# A nanobody against the TsaB surface, swap by swap

The surface this nanobody covered was a spread of loops, strands and helix, mixing hydrophobic side chains with accessible backbone. It belonged to Undibacterium TsaB, the dimerization subunit of the tRNA threonylcarbamoyltransferase complex. All structures and binding outcomes here were predicted by computer, and none was measured.

Target sequence: MKTIIAIETSTDVASVALLSQSQIFKRTLAGVSTHSFGLLPAIQEILGEAQIDLRDVDALAFGCGPGAFTGVRTACGVVQGLAFGLDKPVLPIVSLIPMAEAARRHFNVTDVVCCLDARMNEVYSGHYQFDGMRWQLVGELRLGPLAESENYSFERKLPIVLGTGLTCSNPLVKCLYESPSAEFILPIAKQALFDELICSPAMAQPLYLRNKVALTTLERESARTS

Starting nanobody: QVQLVESGGGLVQPGGSLRLSCVDSRSFYGYHSMNWYRQAPGKERELVAALNLFGNTNYADSVKGRFTISRDNAKNTVYLQMRDLKPEDTAVYYCNLEFAGRPGSGPWGQGTQVTVSS

This is the structural model for those sequences.
């Protein structure tokens, strides 16, 4: 049995979770900043509950985004520091995938559009299909208005899974509510570890969704003038 | 274990075309970018093309306008379409998955040889 720690800080609500011997131990850090000093004590608490030494952890996973850049960087840094000291692999997990997994577990859905608040009246979104073992991205991730994701879901008769701070604006779309959480990183990370989709601590980084899409026109202008 | 398998390399005359394929034996669900690198004899491995989760592409200056990266998620395959090939394109071409990390992070394929010679 693999022992995995997961950290999720892509939103204003941070969480940590531990998978040990088929049991899940978890903490939510509401009202606490995404600062590492709140994450490390919470990790120590769940390790104590599980009676697991940190050295017995097989891998460390984190929600690599999309999401609040500062929070994701904090989770990345905590995971890198722990994994480096333990000489253990890192499992960066795209934060939309645990949202889909939570929806699968709670609402028995396998074909969904996940949306997470990206500020500036935009959302990060992705269309994911569960194949019985893994979530598959259909097409590409997007950054744009929620209405576009709602139209996409409506046209395909798919439920839309909305993270914290989002609400449905189209009453004809089936809307489910699941935020990223460390608890639901764990099953994704377990499969990723089995598949050896691992990263060294030194190589782990947050996903750069916002900057890439938001700067596409600007990037082209800059490349032309360079 | 993730196993990336490149194919489509070979010997081609200058000005010719090749299409490289990279197939993952397991589904991709956590990668940020799929990349093609190449390494010519006596040279360092260099990034040739990248395709991120948004569908945005990046190319080395030496191949812009001649090479096109694309993917087919249903087949777990990424492609490198190479046109107007030149002797300088002769190299071993490698597929690489980038997992929320620096370029070159994540698993690599074993490579496929492309030789451009008259």
């Amino acid at each position: 049995m693999k022992t995995i720690i997961a950290i999720e800080t892509s939103t204003d609500v941070a969480s940590v979770a531990l998978l040990s011997q088929s049991q899940i131990f978890k903490r939510t850090l509401a009202g606490v900043s995404t600062h590492s000093f709140g994450l490390l004590p919470a990790i120590q608490e769940i390790l104590g509950e599980a009676q697991i030494d940190l050295r017995d952890v097989d891998a460390l996973a984190f929600g690599c985004g999309p999401g609040a850049f500062t929070g994701v960087r904090t989770a990345c840094g905590v995971v890198q520091g722990l994994a480096f000291g333990l000489d253990k692999p890192v499992l960066p997990i795209v934060s939309l995938i645990p949202m889909a997994e939570a929806a699968r577990r709670h609402f028995n859905v396998t074909d969904v559009v996940c949306c997470l608040d990206a500020r500036m009246n935009e959302v990060y979104s992705g269309h994911y299909q569960f194949d019985g073992m893994r979530w598959q991205l259909v097409g590409e991730l997007r950054l744009g208005p929620l209405a576009e994701s709602e139209n996409y879901s409506f046209e395909r008769k798919l439920p839309i899974v909305l993270g914290t701070g989002l609400t449905c604006s189209n009453p004809l779309v089936k809307c489910l509510y699941e935020s990223p959480s460390a608890e639901f990183i764990l099953p994704i990370a377990k499969q990723a570890l089995f598949d050896e989709l691992i990263c060294s601590p030194a190589m782990a980084q947050p996903l750069y969704l916002r900057n890439k899409v938001a700067l596409t026109t600007l990037e082209r202008e800059s490349a032309r003038t360079s | 274990q993730v196993q990336l398998v490149e194919s489509g390399g070979g010997l081609v005359q200058p000005g010719g075309s090749l299409r490289l394929s990279c197939v993952d034996s397991r589904s991709f669900y956590g990668y940020h970018s799929m990349n093609w690198y190449r390494q010519a004899p006596g040279k360092e491995r260099e990034l040739v093309a990248a395709l991120n989760l948004f569908g945005n592409t990046n190319y080395a200056d030496s191949v812009k306008g001649r090479f096109t990266i694309s993917r087919d998620n249903a087949k777990n395959t990424v492609y490198l379409q190479m046109r107007d090939l030149k002797p300088e394109d002769t190299a071993v071409y490698y597929c690489n998955l980038e997992f929320a990390g620096r370029p070159g992070s994540g698993p690599w394929g074993q490579g496929t040889q492309v030789t451009v010679s008259s």

Numbering runs sequentially along each chain, without an antibody scheme. Initially CDR1 lay near target R134 and D195, CDR2 against target L141, and CDR3 across target L197, M203 and Q205. All swaps were made in the nanobody, each time in the best design so far, the parent sequence.

## N to D at position 52, L to I at position 53

Binder N52 had no steady partner, while L53 packed and paired its backbone with target L141. The swaps left predicted affinity about as it was and were not kept. I53 retained the backbone bond and added target L137 and L207, and D52 grazed N211. Another aliphatic residue was apparently acceptable at 53.

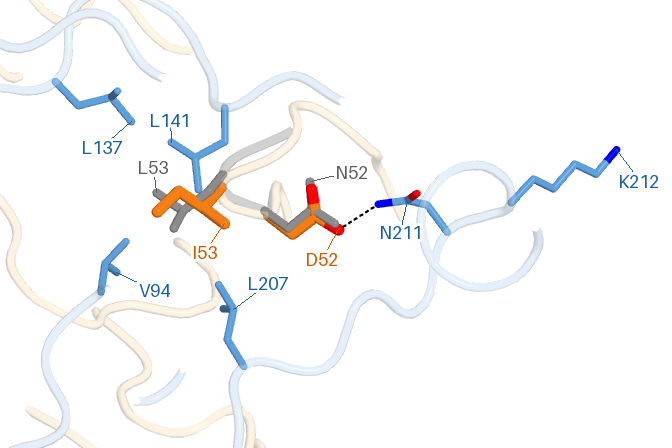
L to I at position 53 and N to D at position 52 near target L141 and N211, with old side chains gray, new ones orange and the target blue. Dashes in these pictures mark polar contacts in a single prediction; only those that persist from model to model count as bonds in the text.

## R to S at position 26, Y to I at position 29, F to L at position 54

Binder R26 formed a salt bridge with target D195, Y29 hydrogen-bonded to the same aspartate, and F54 rested on target L141, R142 and L209. This mutant was expected to bind far more weakly than the parent sequence. It could not be placed reliably, perhaps because three contacting side chains shrank at once.

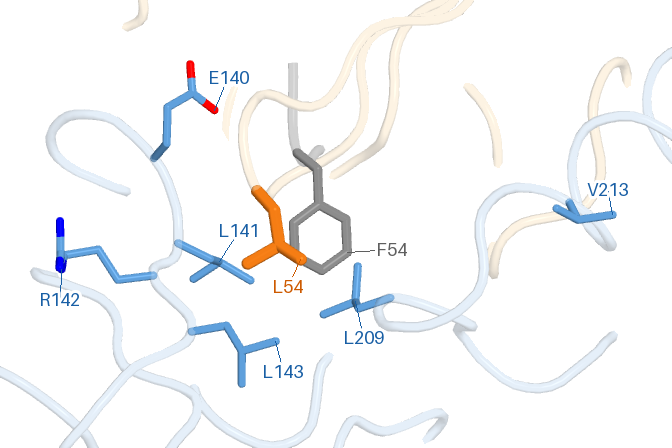
F to L at position 54 near target L141, R142 and L209.

## S to G at position 27, L to I at position 53, F to G at position 99

Binder S27 hydrogen-bonded to target Q136, L53 met L141, and F99 met L197. Together the swaps seemed inconsequential for modelled binding, and the parent sequence stayed. The glycines touched little, but the nanobody shifted and I53 again reached target L137 and L207, possibly compensating.

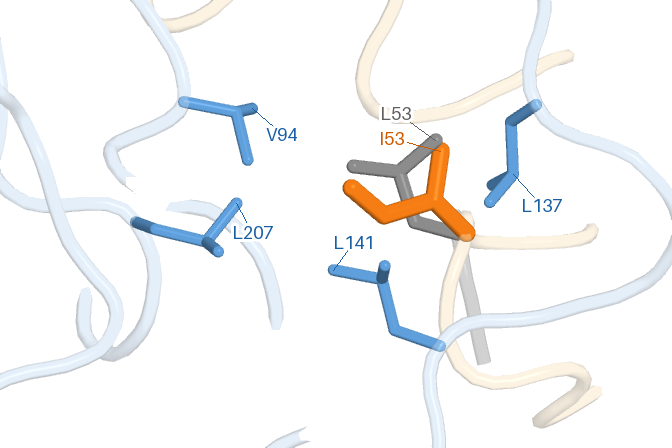
L to I at position 53 among target V94, L137, L141 and L207.

## F to N at position 54, N to W at position 56

Binder F54 lay against target L141, R142 and L209, whereas N56 had no lasting contact. The prediction was a large setback. No dependable binding mode emerged. A small amide probably suited the leucines poorly, though the bulky tryptophan may also have interfered.

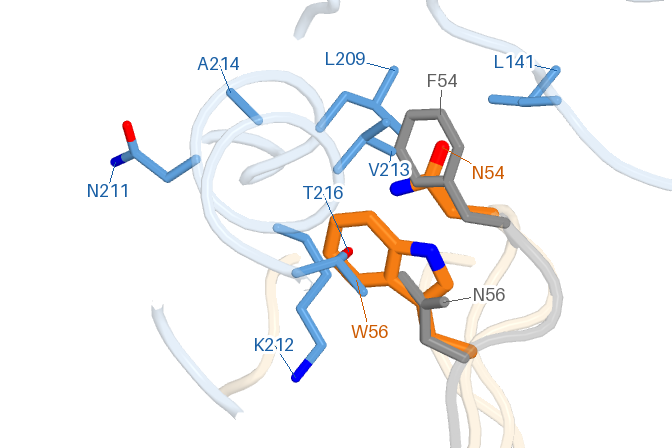
F to N at position 54 and N to W at position 56, overlaid on the parent's pose near target L141, L209 and N211.

## F to I at position 54, G to E at position 104

Binder F54 occupied that same patch, and G104 skimmed target M203. The computed verdict was destabilizing for binding. I54 held both target leucines but lost R142, E104 found no steady partner, and binder R26 lost its salt bridge. A branched chain may have covered the patch less well than a flat ring.

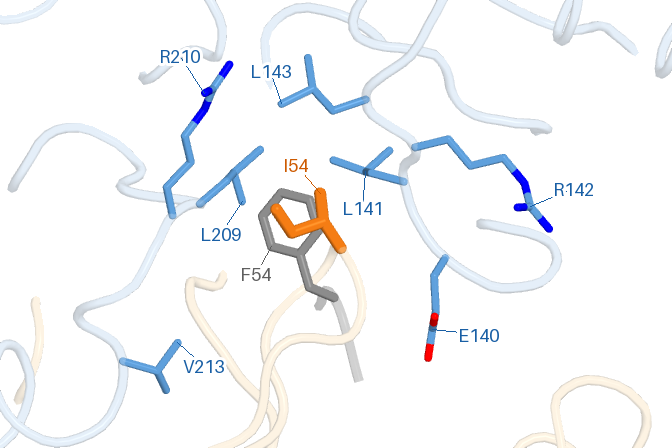
F to I at position 54 beside target L141, R142 and L209.

## F to R at position 54, G to K at position 55, F to Y at position 99

Binder F54 touched target R142 and the two leucines, G55 grazed E140, and F99 contacted L197. These swaps sharply weakened predicted affinity. With no trustworthy placement, contacts could not explain it, although positive charge beside target R142 was a plausible liability.

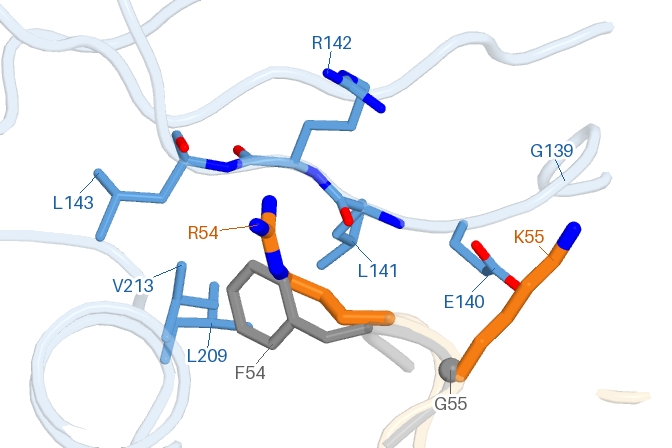
F to R at position 54 and G to K at position 55, overlaid on the parent's pose near target E140, L141 and R142.

## F to Y at position 28, F to Y at position 99, A to G at position 100

Binder F28 brushed target Q136, F99 met L197, and A100 touched target P92 while pairing backbones with Q205. The mutant was predicted to bind more strongly and became the parent sequence.

In a shifted pose, Y99 packed against target P92, L197, I198 and C199 and hydrogen-bonded to the backbones of the first two. G100 preserved the Q205 bond, and Y28 only brushed target W135. The fuller fit at 99 was the likeliest explanation, but no swap was tested alone.

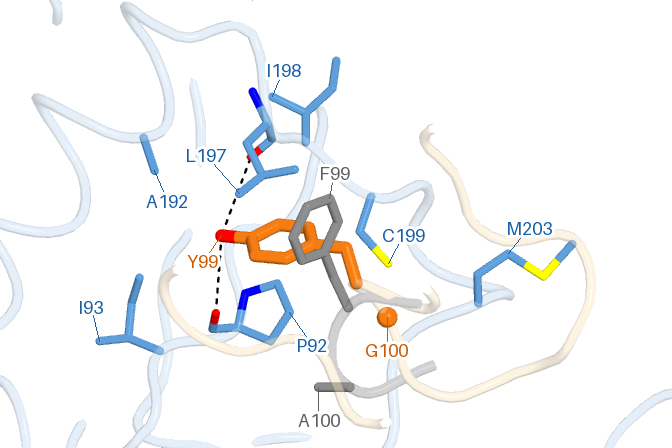
F to Y at position 99 and A to G at position 100 near target P92, L197, I198 and C199.

## L to Y at position 53, F to Y at position 54, G to A at position 104

Binder L53 now touched target L141 and L207, F54 held its patch, and G104 skimmed M203. The combination appeared highly unfavorable to modelled binding. Its placement was uncertain; two adjacent tyrosines may have been too bulky or polar for the target's leucines.

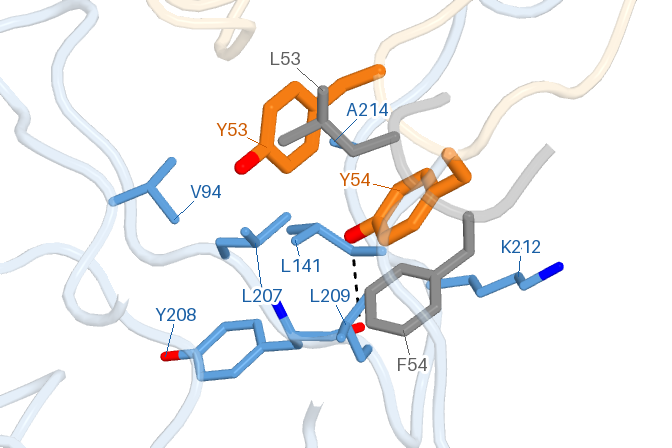
L to Y at position 53 and F to Y at position 54 near target L141, L207 and L209.

## R to P at position 26, G to Y at position 30, G to A at position 100

Binder R26 bridged to target D195, G30 grazed target P92 and V94, and G100 bonded to Q205. The computed result was a setback. Y30 reached target I97, I188, A192 and L197, and A100 added C199 and M203, but P26 had no steady contact. The nanobody shifted, and its H32 lost target Q205. These losses presumably outweighed the new packing.

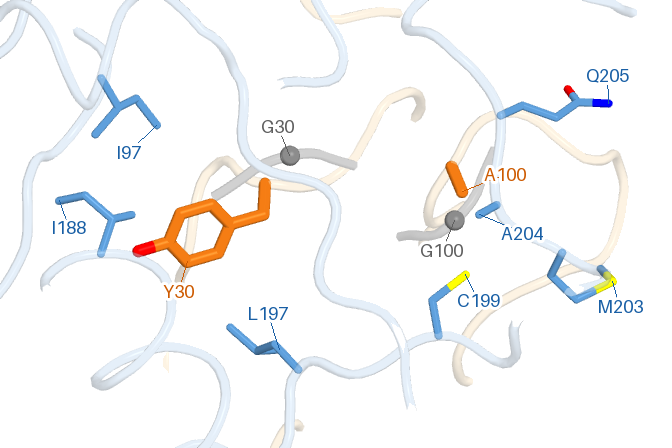
G to Y at position 30 and G to A at position 100 near target I97, I188, C199 and M203.

## S to V at position 27, L to H at position 53

Binder S27 hydrogen-bonded to target Q136, and L53 lay on L141 and L207. The pair was predicted to be severely destabilizing for binding. No clear pose resulted, but valine lacks serine's hydroxyl, and polar histidine was probably a poor neighbor for leucines.

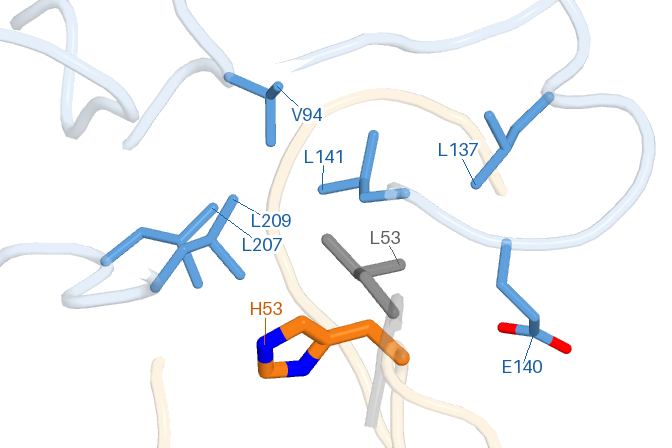
L to H at position 53 among target L137, L141 and L207.

## G to I at position 30, R to V at position 102

Binder G30 lightly touched target P92 and V94, while R102 lay along M203 and Q205. The swaps greatly reduced predicted affinity. I30 met target I93 and L197 in a shifted pose, and V102 kept both neighbors but lost a backbone bond to M203. Binder H32 again lost its bond to target Q205, suggesting that bulk at 30 displaced CDR1.

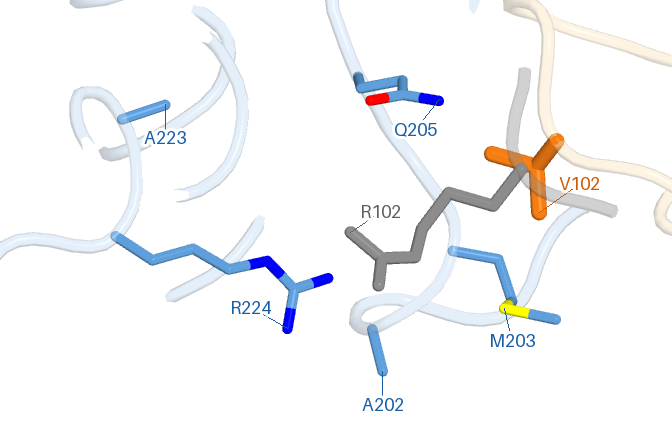
R to V at position 102 beside target M203 and Q205.

## Y to M at position 31, Y to L at position 99

Binder Y31 scarcely reached target L207, whereas Y99 both packed and hydrogen-bonded at target P92 and L197. Stronger binding was expected of this mutant, and both swaps were carried forward.

The pose moved, bringing M31 against target I97 and A192 and pairing binder G101 with the Q205 backbone. L99 lost the hydrogen bonds but still covered target P92, L197 and I198, so hydrophobic packing there was apparently sufficient.

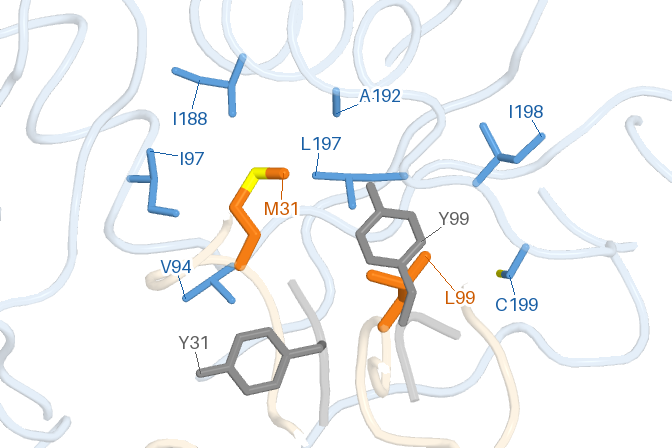
Y to M at position 31 and Y to L at position 99 near target I97, A192, L197 and I198.

## Y to F at position 29, G to D at position 101

By now binder Y29 only skimmed target W135 through L137, while G101 bonded to Q205. The swaps seemed unfavorable to computed binding. F29 had no steady partner, D101 added target L207 and a bond to the Y208 backbone, and the nanobody shifted. With several contacts gained, the interface offered no clear explanation.

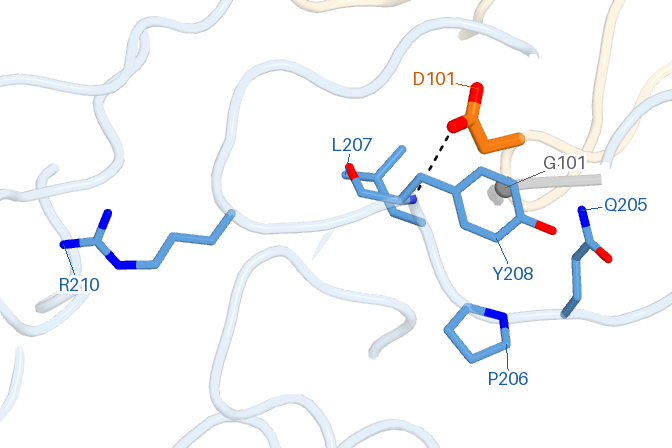
G to D at position 101 near target Q205, L207 and Y208.

## G to D at position 30, N to F at position 56

The backbone of binder G30 hydrogen-bonded to target Y128, and N56 had no regular partner. Here the prediction was a major setback. D30 lost that bond and merely grazed target W135, while F56 reached K212 and V213. A carboxylate in the largely hydrophobic surroundings of position 30 was probably costly.

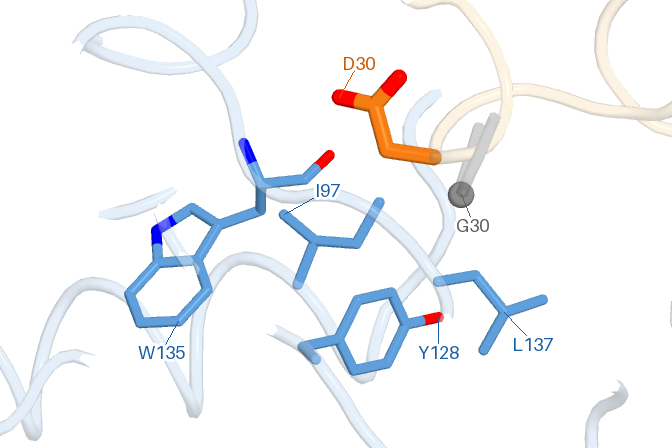
G to D at position 30 near target I97, Y128, W135 and L137.

## Y to N at position 28, R to D at position 102

Binder Y28 now rested on target D195 and L197, and R102 on M203 and Q205. The modelled effect on binding was strongly destabilizing. N28 touched only target R134, D102 kept only Q205, and binder G101 lost a hydrogen bond to Q205. The short polar replacements likely left hydrophobic surface uncovered.

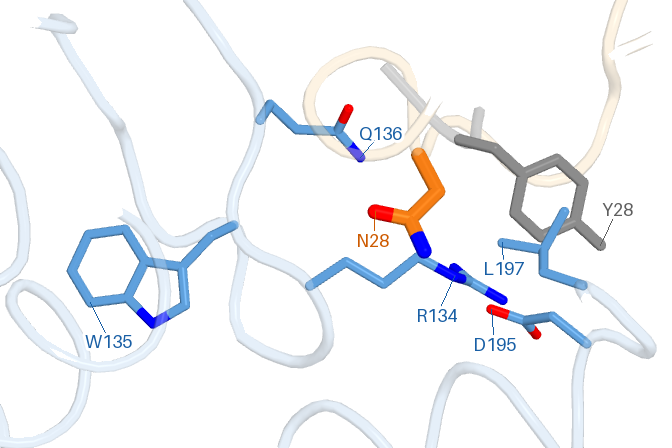
Y to N at position 28 near target R134, D195 and L197.

## F to Y at position 54, R to Q at position 102

Binder F54 contacted target Y124, L141 and R142, and R102 still lay on M203 and Q205. The swaps lowered predicted affinity. Y54 traded target Y124 for L207 and L209, and Q102 kept M203 and hydrogen-bonded to Q205. These reasonable contacts did not account for the decline.

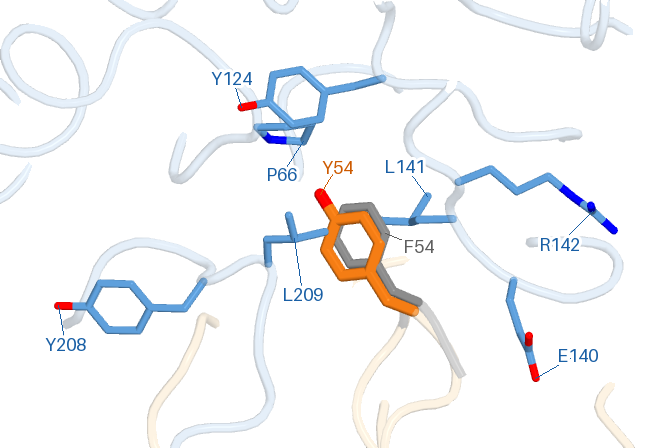
F to Y at position 54 among target Y124, L141, R142 and L209.

## M to Y at position 31, E to G at position 98

Binder M31 sat against target I97 and A192, and E98 made no steady contact. The mutant was predicted to bind more tightly than the parent sequence, and both swaps were kept.

Tyrosine, marginal at 31 in the earlier pose, now packed against target I97, W135 and I188 and hydrogen-bonded to the W135 backbone. Binder R26 regained its salt bridge with target D195. The ring probably benefited from the changed pose, although G98, still without a partner, may have helped by removing charge or loosening CDR3.

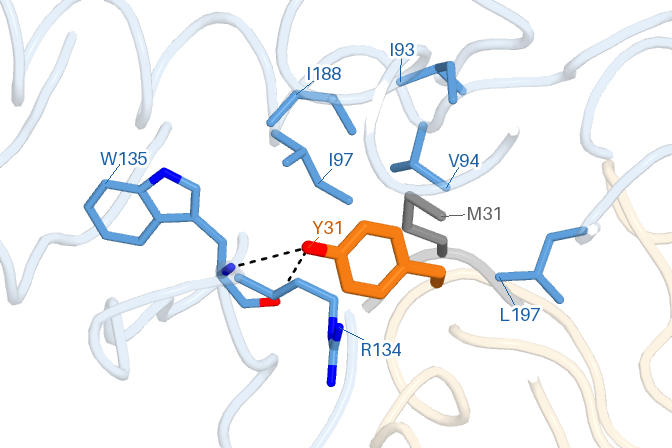
M to Y at position 31 among target I97, W135 and I188.

## The resulting design

That last mutant was the best overall, with far better predicted binding than the start. It carried F to Y at position 28, E to G at position 98, F to L at position 99 and A to G at position 100.

Final sequence: QVQLVESGGGLVQPGGSLRLSCVDSRSYYGYHSMNWYRQAPGKERELVAALNLFGNTNYADSVKGRFTISRDNAKNTVYLQMRDLKPEDTAVYYCNLGLGGRPGSGPWGQGTQVTVSS

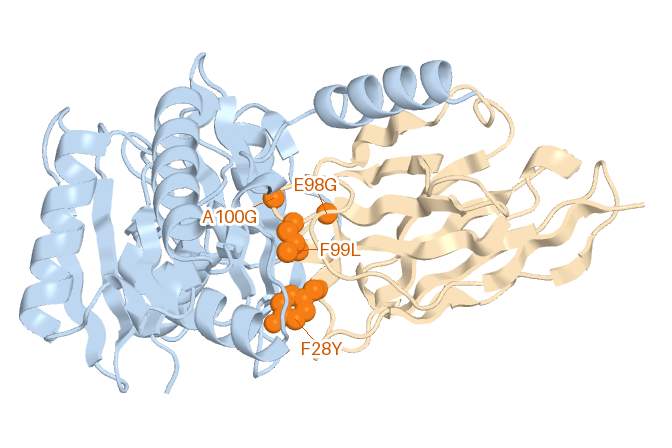
The whole final complex, with the target pale blue, the binder pale orange and side chains that differ from the start as orange spheres.

Because swaps always came in groups, preferences at single positions remained inferences. In CDR2, the predictions favored leucine or isoleucine at 53, backbone-paired with target L141, and phenylalanine at 54 over target L141, R142 and L209. Every mutant replacing that phenylalanine fared worse.

In CDR1 they favored arginine at 26 and tyrosine at 28 beside target D195, glycine at 30, and, in the final pose, tyrosine at 31 against target I97 and W135. In CDR3 they favored a hydrophobic side chain at 99 over target P92 and L197, backbone bonding to Q205, and arginine at 102 along M203.

The predictions argued against bulk or charge at 30, polar replacements at 53 and 54, and shorter side chains at 102. Extra contacts were often no help when the loops lost existing hydrogen bonds along the way.